Mutations in a minibinder against an SRPBCC family protein

The target was an SRPBCC family protein from Alphaproteobacteria.

Target sequence: MNEFATLLEPGTVRLERMLPASIDTVWLYLTDSEKRGTWLGRGEMELHLGGKVEHLFDHATLSATPEDVPEKYKKYDCTTELLGTITAIDPPRLLAYTWNEGEAPDSEVMFELEPKGDMTLLTITHRKLPNRETIIGVSAGWHVHVGIMIQVLEGKNPPPFWGAFMPMEAEYEKRLP

Starting binder sequence: GRRLSYYEFLYAAAIAIADLREALEENPDYRPEDLPALVDRIVERYRDKYEPEGMDLDRLRRRLRRVAERALR

Structure prediction before any mutation:
């Protein structure tokens, strides 16, 4: 299985990852504020078409291992927020919402879950990304965030976010056209 | 010119979003028609700091407008 997100068409990236948990557990980690906060960002999610989505990111706290925020990002030392609106939902298999970036149109992330024995295949498709810088960042972000989720699902302490993200951002800069 | 990475934009925008949320909290009587002026005031507060670093101020304005509109719904 290719671990890297790939560009399917202009503005669309896809990442696939085999997760060591049941489909219902993975669904909980996508939809519950506390569970999602362990690997991505906490926040409320109204689970219906048109429902509000809130993500509150605090990337430096995703690991119990402390790290300093890298120089590039430390001047911004704050929580970041993302707001979205549910565009498709079919529990426990499909969740999609706008990734509220202030673009016209906003980008959209879609999570698809398929049971594979004791595991779950996660497919993330993020479309309508507006430019190369965003494609690189979103691809690296999903790559590292899903890696953190796998560690959490295995009951492990994930690596510090920035230490994993900075090399991955550079890798996607090289890989993506 | 220099362009911000996606994560640089997210974190820089978060500072301006905090100001927006404080303003909305301090005046709960804001109406949708007031939002363009509020957003412009906040963007202008950061122009001298962010524009030389490569921030797309139109993108920032659109992000703040979306946050403000959603807060009023």
């Amino acid at each position: 299985m290719n671990e890297f997100a790939t560009l399917l068409e202009p503005g669309t990236v896809r990442l696939e990852r085999m997760l060591p948990a049941s489909i219902d557990t993975v669904w909980l980690y996508l939809t519950d504020s506390e569970k999602r906060g362990t690997w991505l960002g906490r926040g409320e999610m109204e689970l219906h078409l048109g429902g509000k989505v809130e993500h509150l990111f605090d990337h430096a706290t995703l690991s119990a291992t402390p790290e300093d925020v890298p120089e590039k990002y430390k001047k911004y030392d704050c929580t970041t927020e993302l707001l979205g609106t549910i565009t498709a939902i079919d529990p426990p298999r499909l969740l999609a919402y706008t990734w509220n970036e202030g673009e016209a149109p906003d980008s959209e992330v879609m999570f698809e879950l398929e049971p594979k024995g004791d595991m779950t295949l996660l497919t993330i498709t993020h479309r309508k990304l507006p430019n190369r810088e965003t494609i690189i960042g979103v691809s690296a972000g999903w790559h590292v965030h899903v890696g953190i989720m796998i560690q959490v699902l295995e009951g492990k302490n994930p690596p510090p976010f920035w230490g994993a993200f900075m090399p991955m951002e550079a890798e996607y800069e090289k890989r993506l056209p | 010119g220099r362009r911000l990475s996606y994560y640089e934009f997210l974190y820089a925008a978060a500072i301006a979003i905090a100001d927006l949320r404080e303003a909305l909290e301090e005046n709960p009587d804001y109406r949708p028609e007031d939002l363009p002026a509020l957003v412009d005031r906040i963007v202008e507060r950061y122009r001298d700091k962010y524009e030389p670093e490569g921030m797309d101020l139109d993108r920032l304005r659109r992000r703040l407008r979306r946050v403000a509109e959603r807060a009023l719904r």

All structures and outcomes described here were predicted by computation, and none was measured.

1. The binder mutations E8T and L10A ranked far worse than the parent (the best design so far, here the starting binder). E8 had packed against target K72 and Y73, while L10 only grazed target T80. The candidate had no reliable placement on the target. Shortening both side chains may have removed support from the first helix.

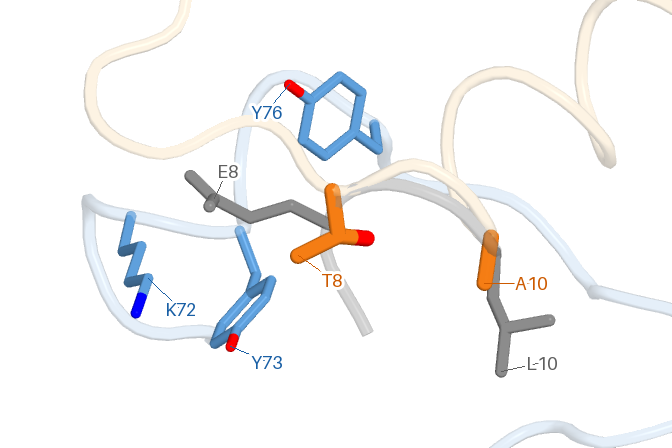
E8T and L10A overlaid on the parent's pose near target K72, Y73 and Y76, with old side chains gray, new ones orange and target residues blue. Here and below, any dashes link polar atoms that lie close in one sampled model; the text follows the consensus of the predictions, so the two can differ.

2. Combining Y6E with R70F gave a far worse ranking, and no dependable pose. Y6 had hydrogen-bonded to target W99 and E101 and lain against T134, G137 and V138. Glutamate would replace its ring with a negative charge beside E101. R70 had donated hydrogen bonds to the target backbone at V53 and G84, which a phenylalanine side chain cannot do.

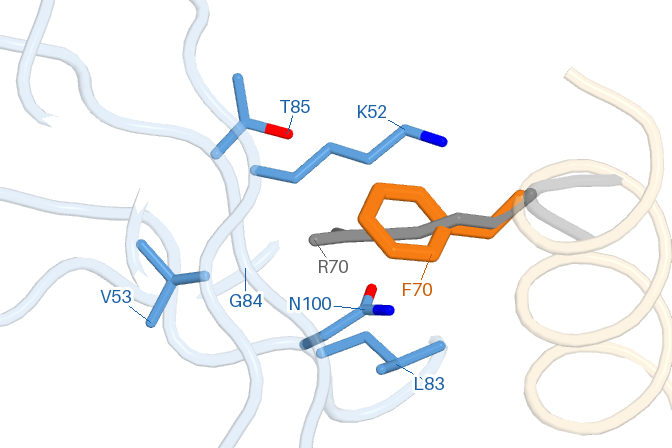
R70F overlaid on the parent's pose, with target K52, V53, L83 and G84.

3. The candidate carrying R3H, L4N and E8G ranked far worse. R3 had rested on target E133, which L4 only brushed, and E8 had covered target K72 and Y73. The new binding position was uncertain. Glycine offers no side chain for packing and tends to loosen a helix, so E8G was a plausible contributor.

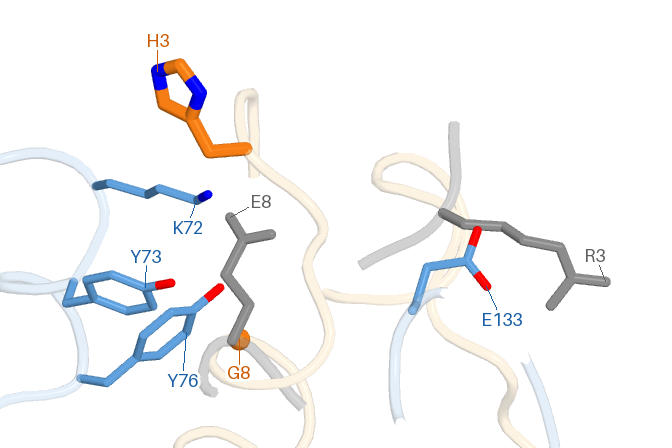
R3H and E8G overlaid on the parent's pose, with target K72, Y73 and E133.

4. With Y7M and E53K, the design ranked far worse and could not be placed with confidence. Y7 had occupied a largely aromatic site formed by target H59, Y73, F161, W162 and F165, where flexible methionine would probably fit less well than a flat ring. E53K also turned the salt-bridge partner of target K75 into a like charge.

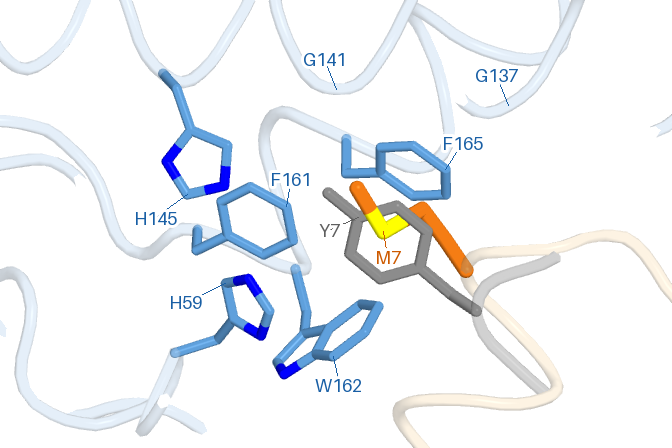
Y7M among target H59, F161, W162 and F165.

5. E8G and R59D together ranked far worse than the parent. R59, on the third helix, had formed salt bridges with target E101 and E103 and a hydrogen bond with T134. No trustworthy pose emerged. Aspartate would likely be repelled by that acidic loop, although the loss of the E8 side chain could also have been responsible.

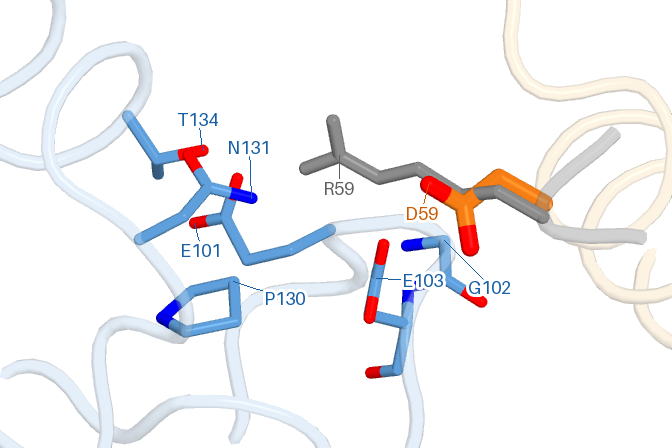
R59D near target E101, E103 and T134.

6. The pair Y7F and F9K produced a candidate that ranked far worse, with its pose unresolved. Phenylalanine retained the ring that had packed against target F161, W162 and F165, omitting only the hydroxyl. F9 had made only glancing contact with target E101. These contacts did not explain so large a drop, though a charge at position 9 may have disturbed the binder's own packing.

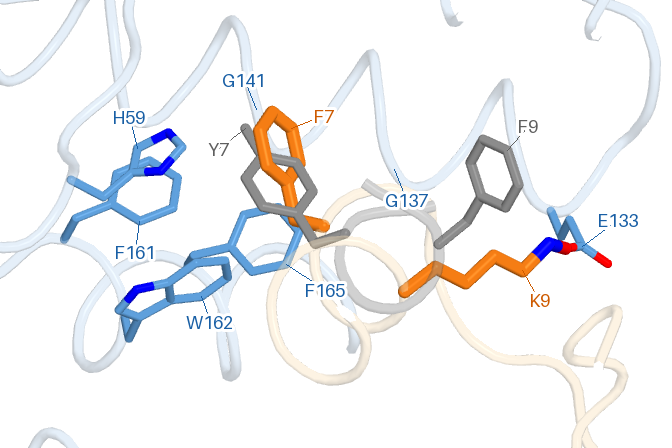
Y7F and F9K with target H59, E133, F161, W162 and F165.

7. R21F with R66K ranked far worse and left no credible pose. R21 had formed a salt bridge with target E81, which phenylalanine could not replace. R66 had hydrogen-bonded to target N100 and paired with D106. Since lysine preserved that positive charge, position 21 was the more obvious suspect, but it was not tested alone.

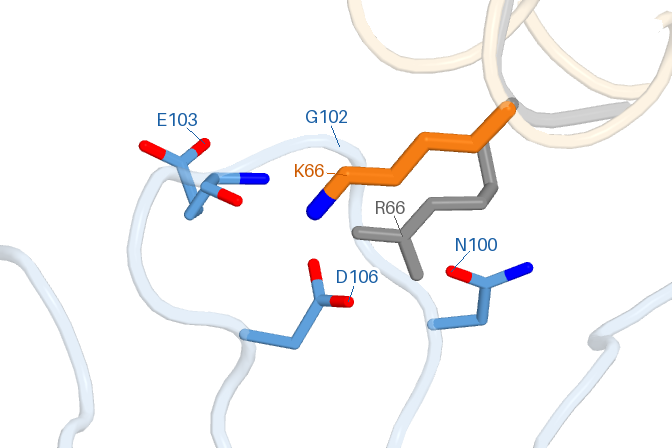
R66K overlaid on the parent's pose, with target N100 and D106.

8. When Y11H and R63I were introduced, the candidate ranked worse. Y11 had hydrogen-bonded to target H59 and packed against Y76, C78, T80 and W162, whereas the smaller histidine retained only W162. I63 made no lasting contact where arginine had bonded to the target backbone at E81 and N100. The binder shifted, with its I15 meeting target Y73 and its Y7 leaving that residue, which suggested that the original side chains had helped fix its position.

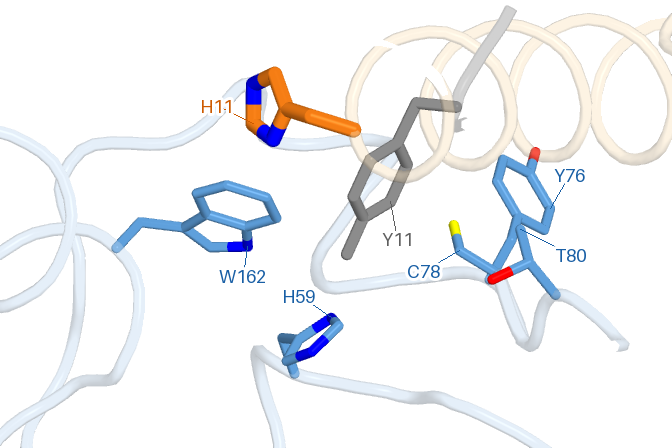
Y11H with target H59, Y76, C78, T80 and W162.

9. Mutations E53N and R62W ranked far worse. Neutral N53 lost the salt bridge to target K75. R62 had bonded to the backbone of target G102 and paired with E103, but tryptophan merely lay against A104. The added bulk apparently did not make up for the missing charge pairs.

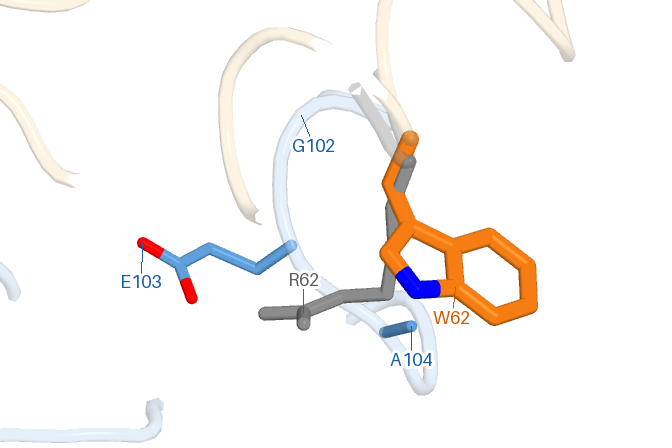
R62W beside target G102, E103 and A104.

10. Y6K, E8V and R70F made up the next candidate, which ranked far worse and lacked a convincing pose. Lysine might complement target E101, but it could not reproduce the ring packing of Y6 against T134, G137 and V138. Valine shortened the side chain that had reached target K72 and Y73, and F70 again removed the donors for the target backbone at V53 and G84.

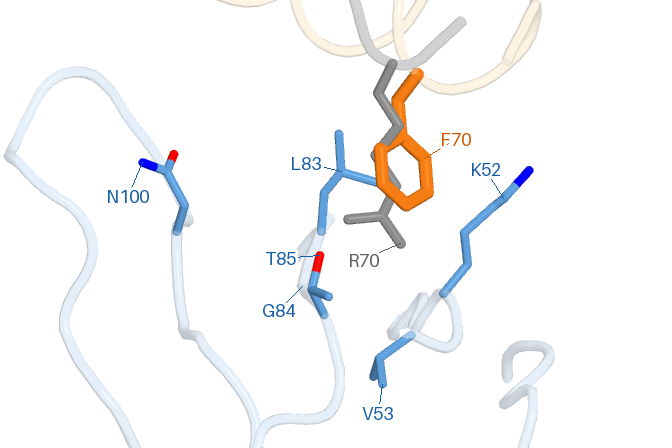
R70F with target K52, V53, L83 and G84.

11. A candidate with Y7A, R59E and R66P ranked far worse, and its placement was unreliable. Alanine would leave the aromatic site around target W162 largely empty. Glutamate at position 59 would face its own charge on target E101 and E103, and proline could distort the third helix. Any of these might have been sufficient.

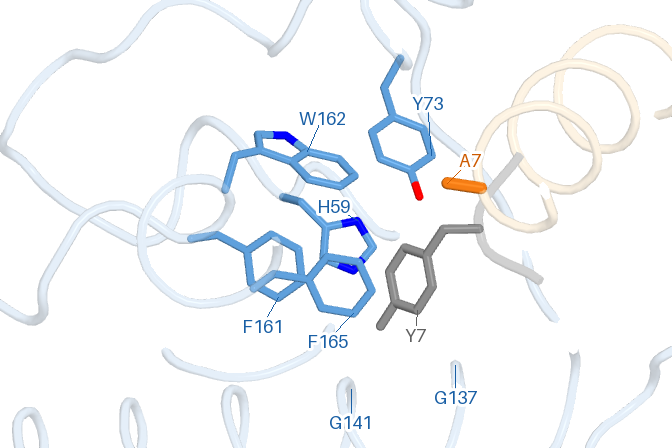
Y7A overlaid on the parent's pose, with target H59, Y73, F161, W162 and F165.

12. The mutations R62L and R63N ranked far worse, without yielding a dependable pose. Between them, the arginines had bonded to the target backbone at E81, N100 and G102 and paired with E103. Leucine has no side-chain donor and asparagine has a short reach, so the third helix probably lost much of its hold on this loop.

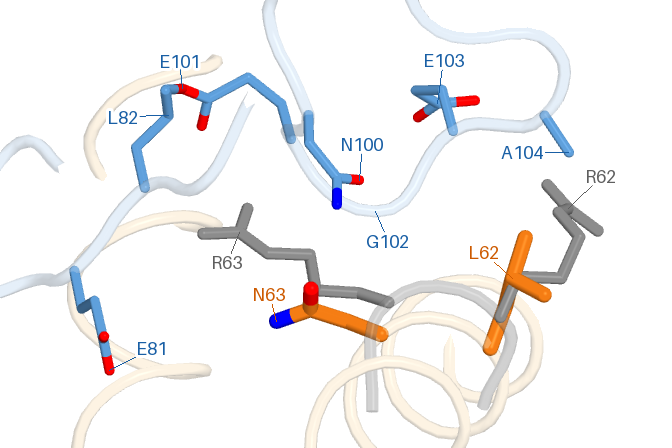
R62L and R63N near target E81, N100, G102 and E103.

13. With A18K and R66A, the candidate ranked better and became the parent. Neither alanine nor lysine at position 18 made a steady contact. A66 only skimmed target L83 and N100, giving up the arginine's bonds to N100 and D106. Binder Y7 lost contact with target G137, while R59 gained a hydrogen bond to the backbone of E101 and packing on G102. Removing one of several clustered arginines may have let the others settle, but the two mutations were not separated.

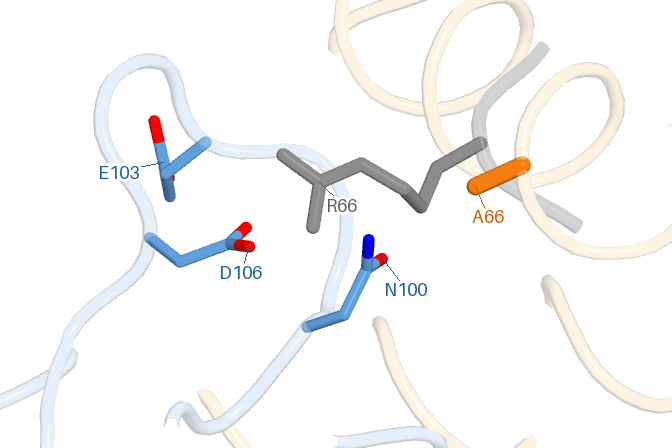
R66A with target N100, E103 and D106.

14. Applied to this parent, Y6R, A14V and R70D ranked far worse, and the pose became uncertain. Arginine replaced the ring that had sat against target T134 and V138, and valine may have crowded T80, on which A14 had packed. Aspartate at position 70 would lie near target K52 but could not donate the arginine's hydrogen bonds to V53 and G84.

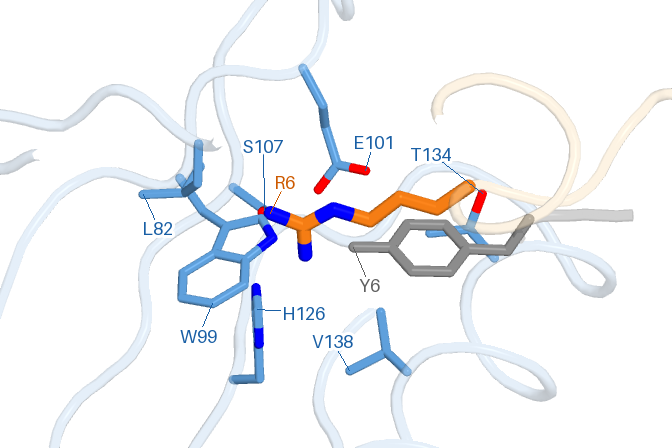
Y6R overlaid on the parent's pose, with target W99, E101, T134 and V138.

15. S5G, A16P and R73P together ranked better, and this candidate was carried forward as the parent. None of the new residues held a steady contact. S5 had by then only grazed the target, while R73 had stood near target K52, so its removal may have eased a repulsion. Elsewhere, binder L10 gained packing on target T80, Y50 packed on Y76, and K18 hydrogen-bonded to T79. Binder R3 lost its packing on target E133, E8 left Y76, and R63 lost its bond to N100. The contacts did not reveal what the helical proline at position 16 contributed.

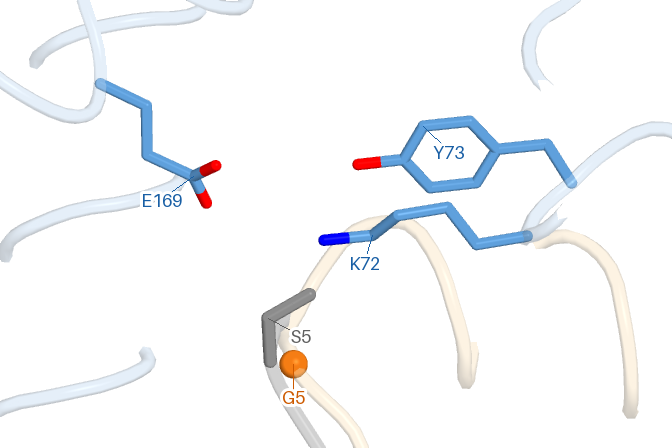
S5G near target K72, Y73 and E169.

16. The combination Y50V, R62F and V67A ranked far worse than the new parent. Valine lost the packing of Y50 on target Y76. F62 lay along target G102, E103 and A104 but lacked the arginine's hydrogen bond to G102, and position 67 remained marginal. Binder Y6 also lost its bond to target E101. New contacts, including a salt bridge from binder R3 to target E103, did not compensate.

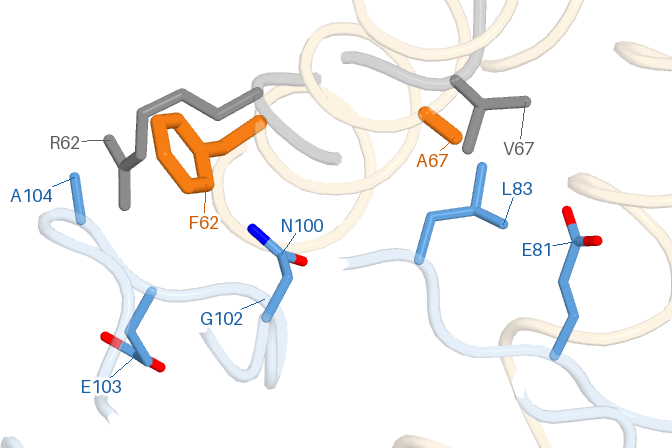
R62F and V67A with target L83, G102, E103 and A104.

17. For E53D, R59V and R62Y, the ranking was far worse. D53 kept the hydrogen bond to target Y76 and added a salt bridge to K75. V59 and Y62 still packed on the acidic loop, but the salt bridges to target E101 and E103 and the backbone bonds at E101 and G102 were gone. Covering this loop seemed a poor substitute for matching its polar groups.

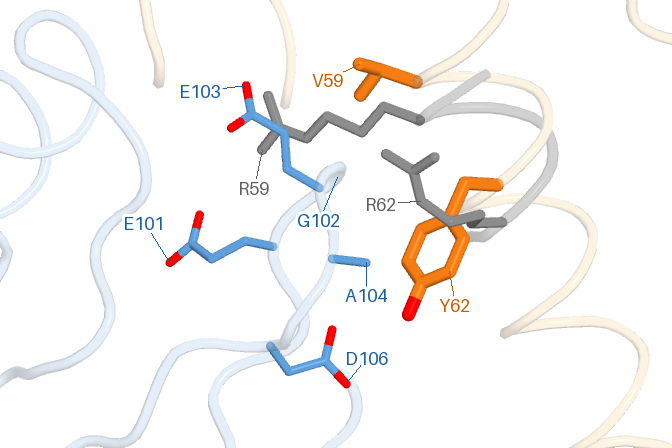
R59V and R62Y against target E101, G102, E103 and A104.

18. Y11F paired with R59E ranked far worse. F11 still packed on target C78, T80 and W162, but without a hydroxyl it lost the hydrogen bonds to H59. E59 made no stable contact, consistent with repulsion from target E101 and E103. Binder Y6 also lost hold of E101, while R70 formed a salt bridge to it. The cost of the hydroxyl could not be separated from that of the charge reversal.

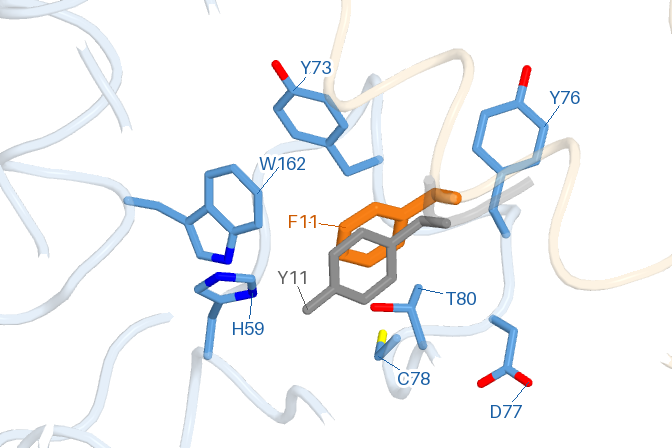
Y11F with target H59, Y76, C78, T80 and W162.

The best design was candidate 15, carrying S5G, A16P, A18K, R66A and R73P. It ranked far better than the starting binder, and its interface was predicted with confidence.

Final binder sequence: GRRLGYYEFLYAAAIPIKDLREALEENPDYRPEDLPALVDRIVERYRDKYEPEGMDLDRLRRRLRAVAERALP

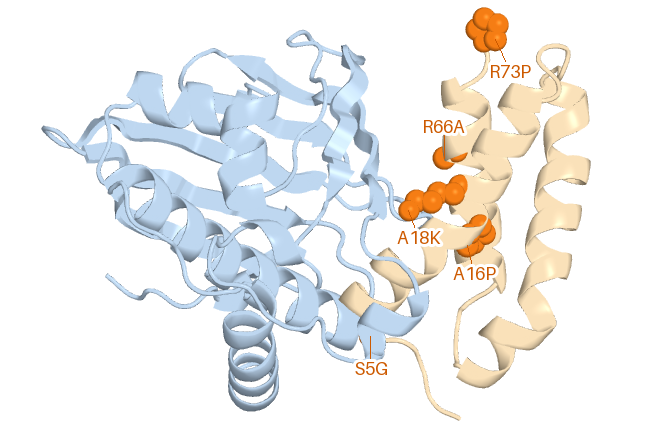
The final complex, with the target pale blue, the binder pale orange and side chains that differ from the start as orange spheres.

Because mutations were always combined, the preferences of single positions remained inferences. On the first helix, the predictions favored three tyrosines: Y6 bonding to target W99 and E101, Y7 filling the aromatic site at F161, W162 and F165, and Y11 bonding to H59 while packing on C78 and T80. Around them, they favored E8 against target K72 and Y73, a small residue at position 14, and positive K18 and R21, which in the final model paired with target D77 and E81. On the second helix, Y50 and E53 both engaged target Y76.

On the third helix, the predictions favored long, positive hydrogen-bond donors: R59, R62 and R63 along the target's E101 to E103 loop and the backbone of E81, and R70 at the backbone of V53 and G84. Arginine was dispensable at positions 66 and 73. The changes to avoid, by these predictions, were replacing the three tyrosines, turning an acidic residue toward the acidic loop, and exchanging the bonded arginines at 59, 62, 63 and 70 for hydrophobic side chains.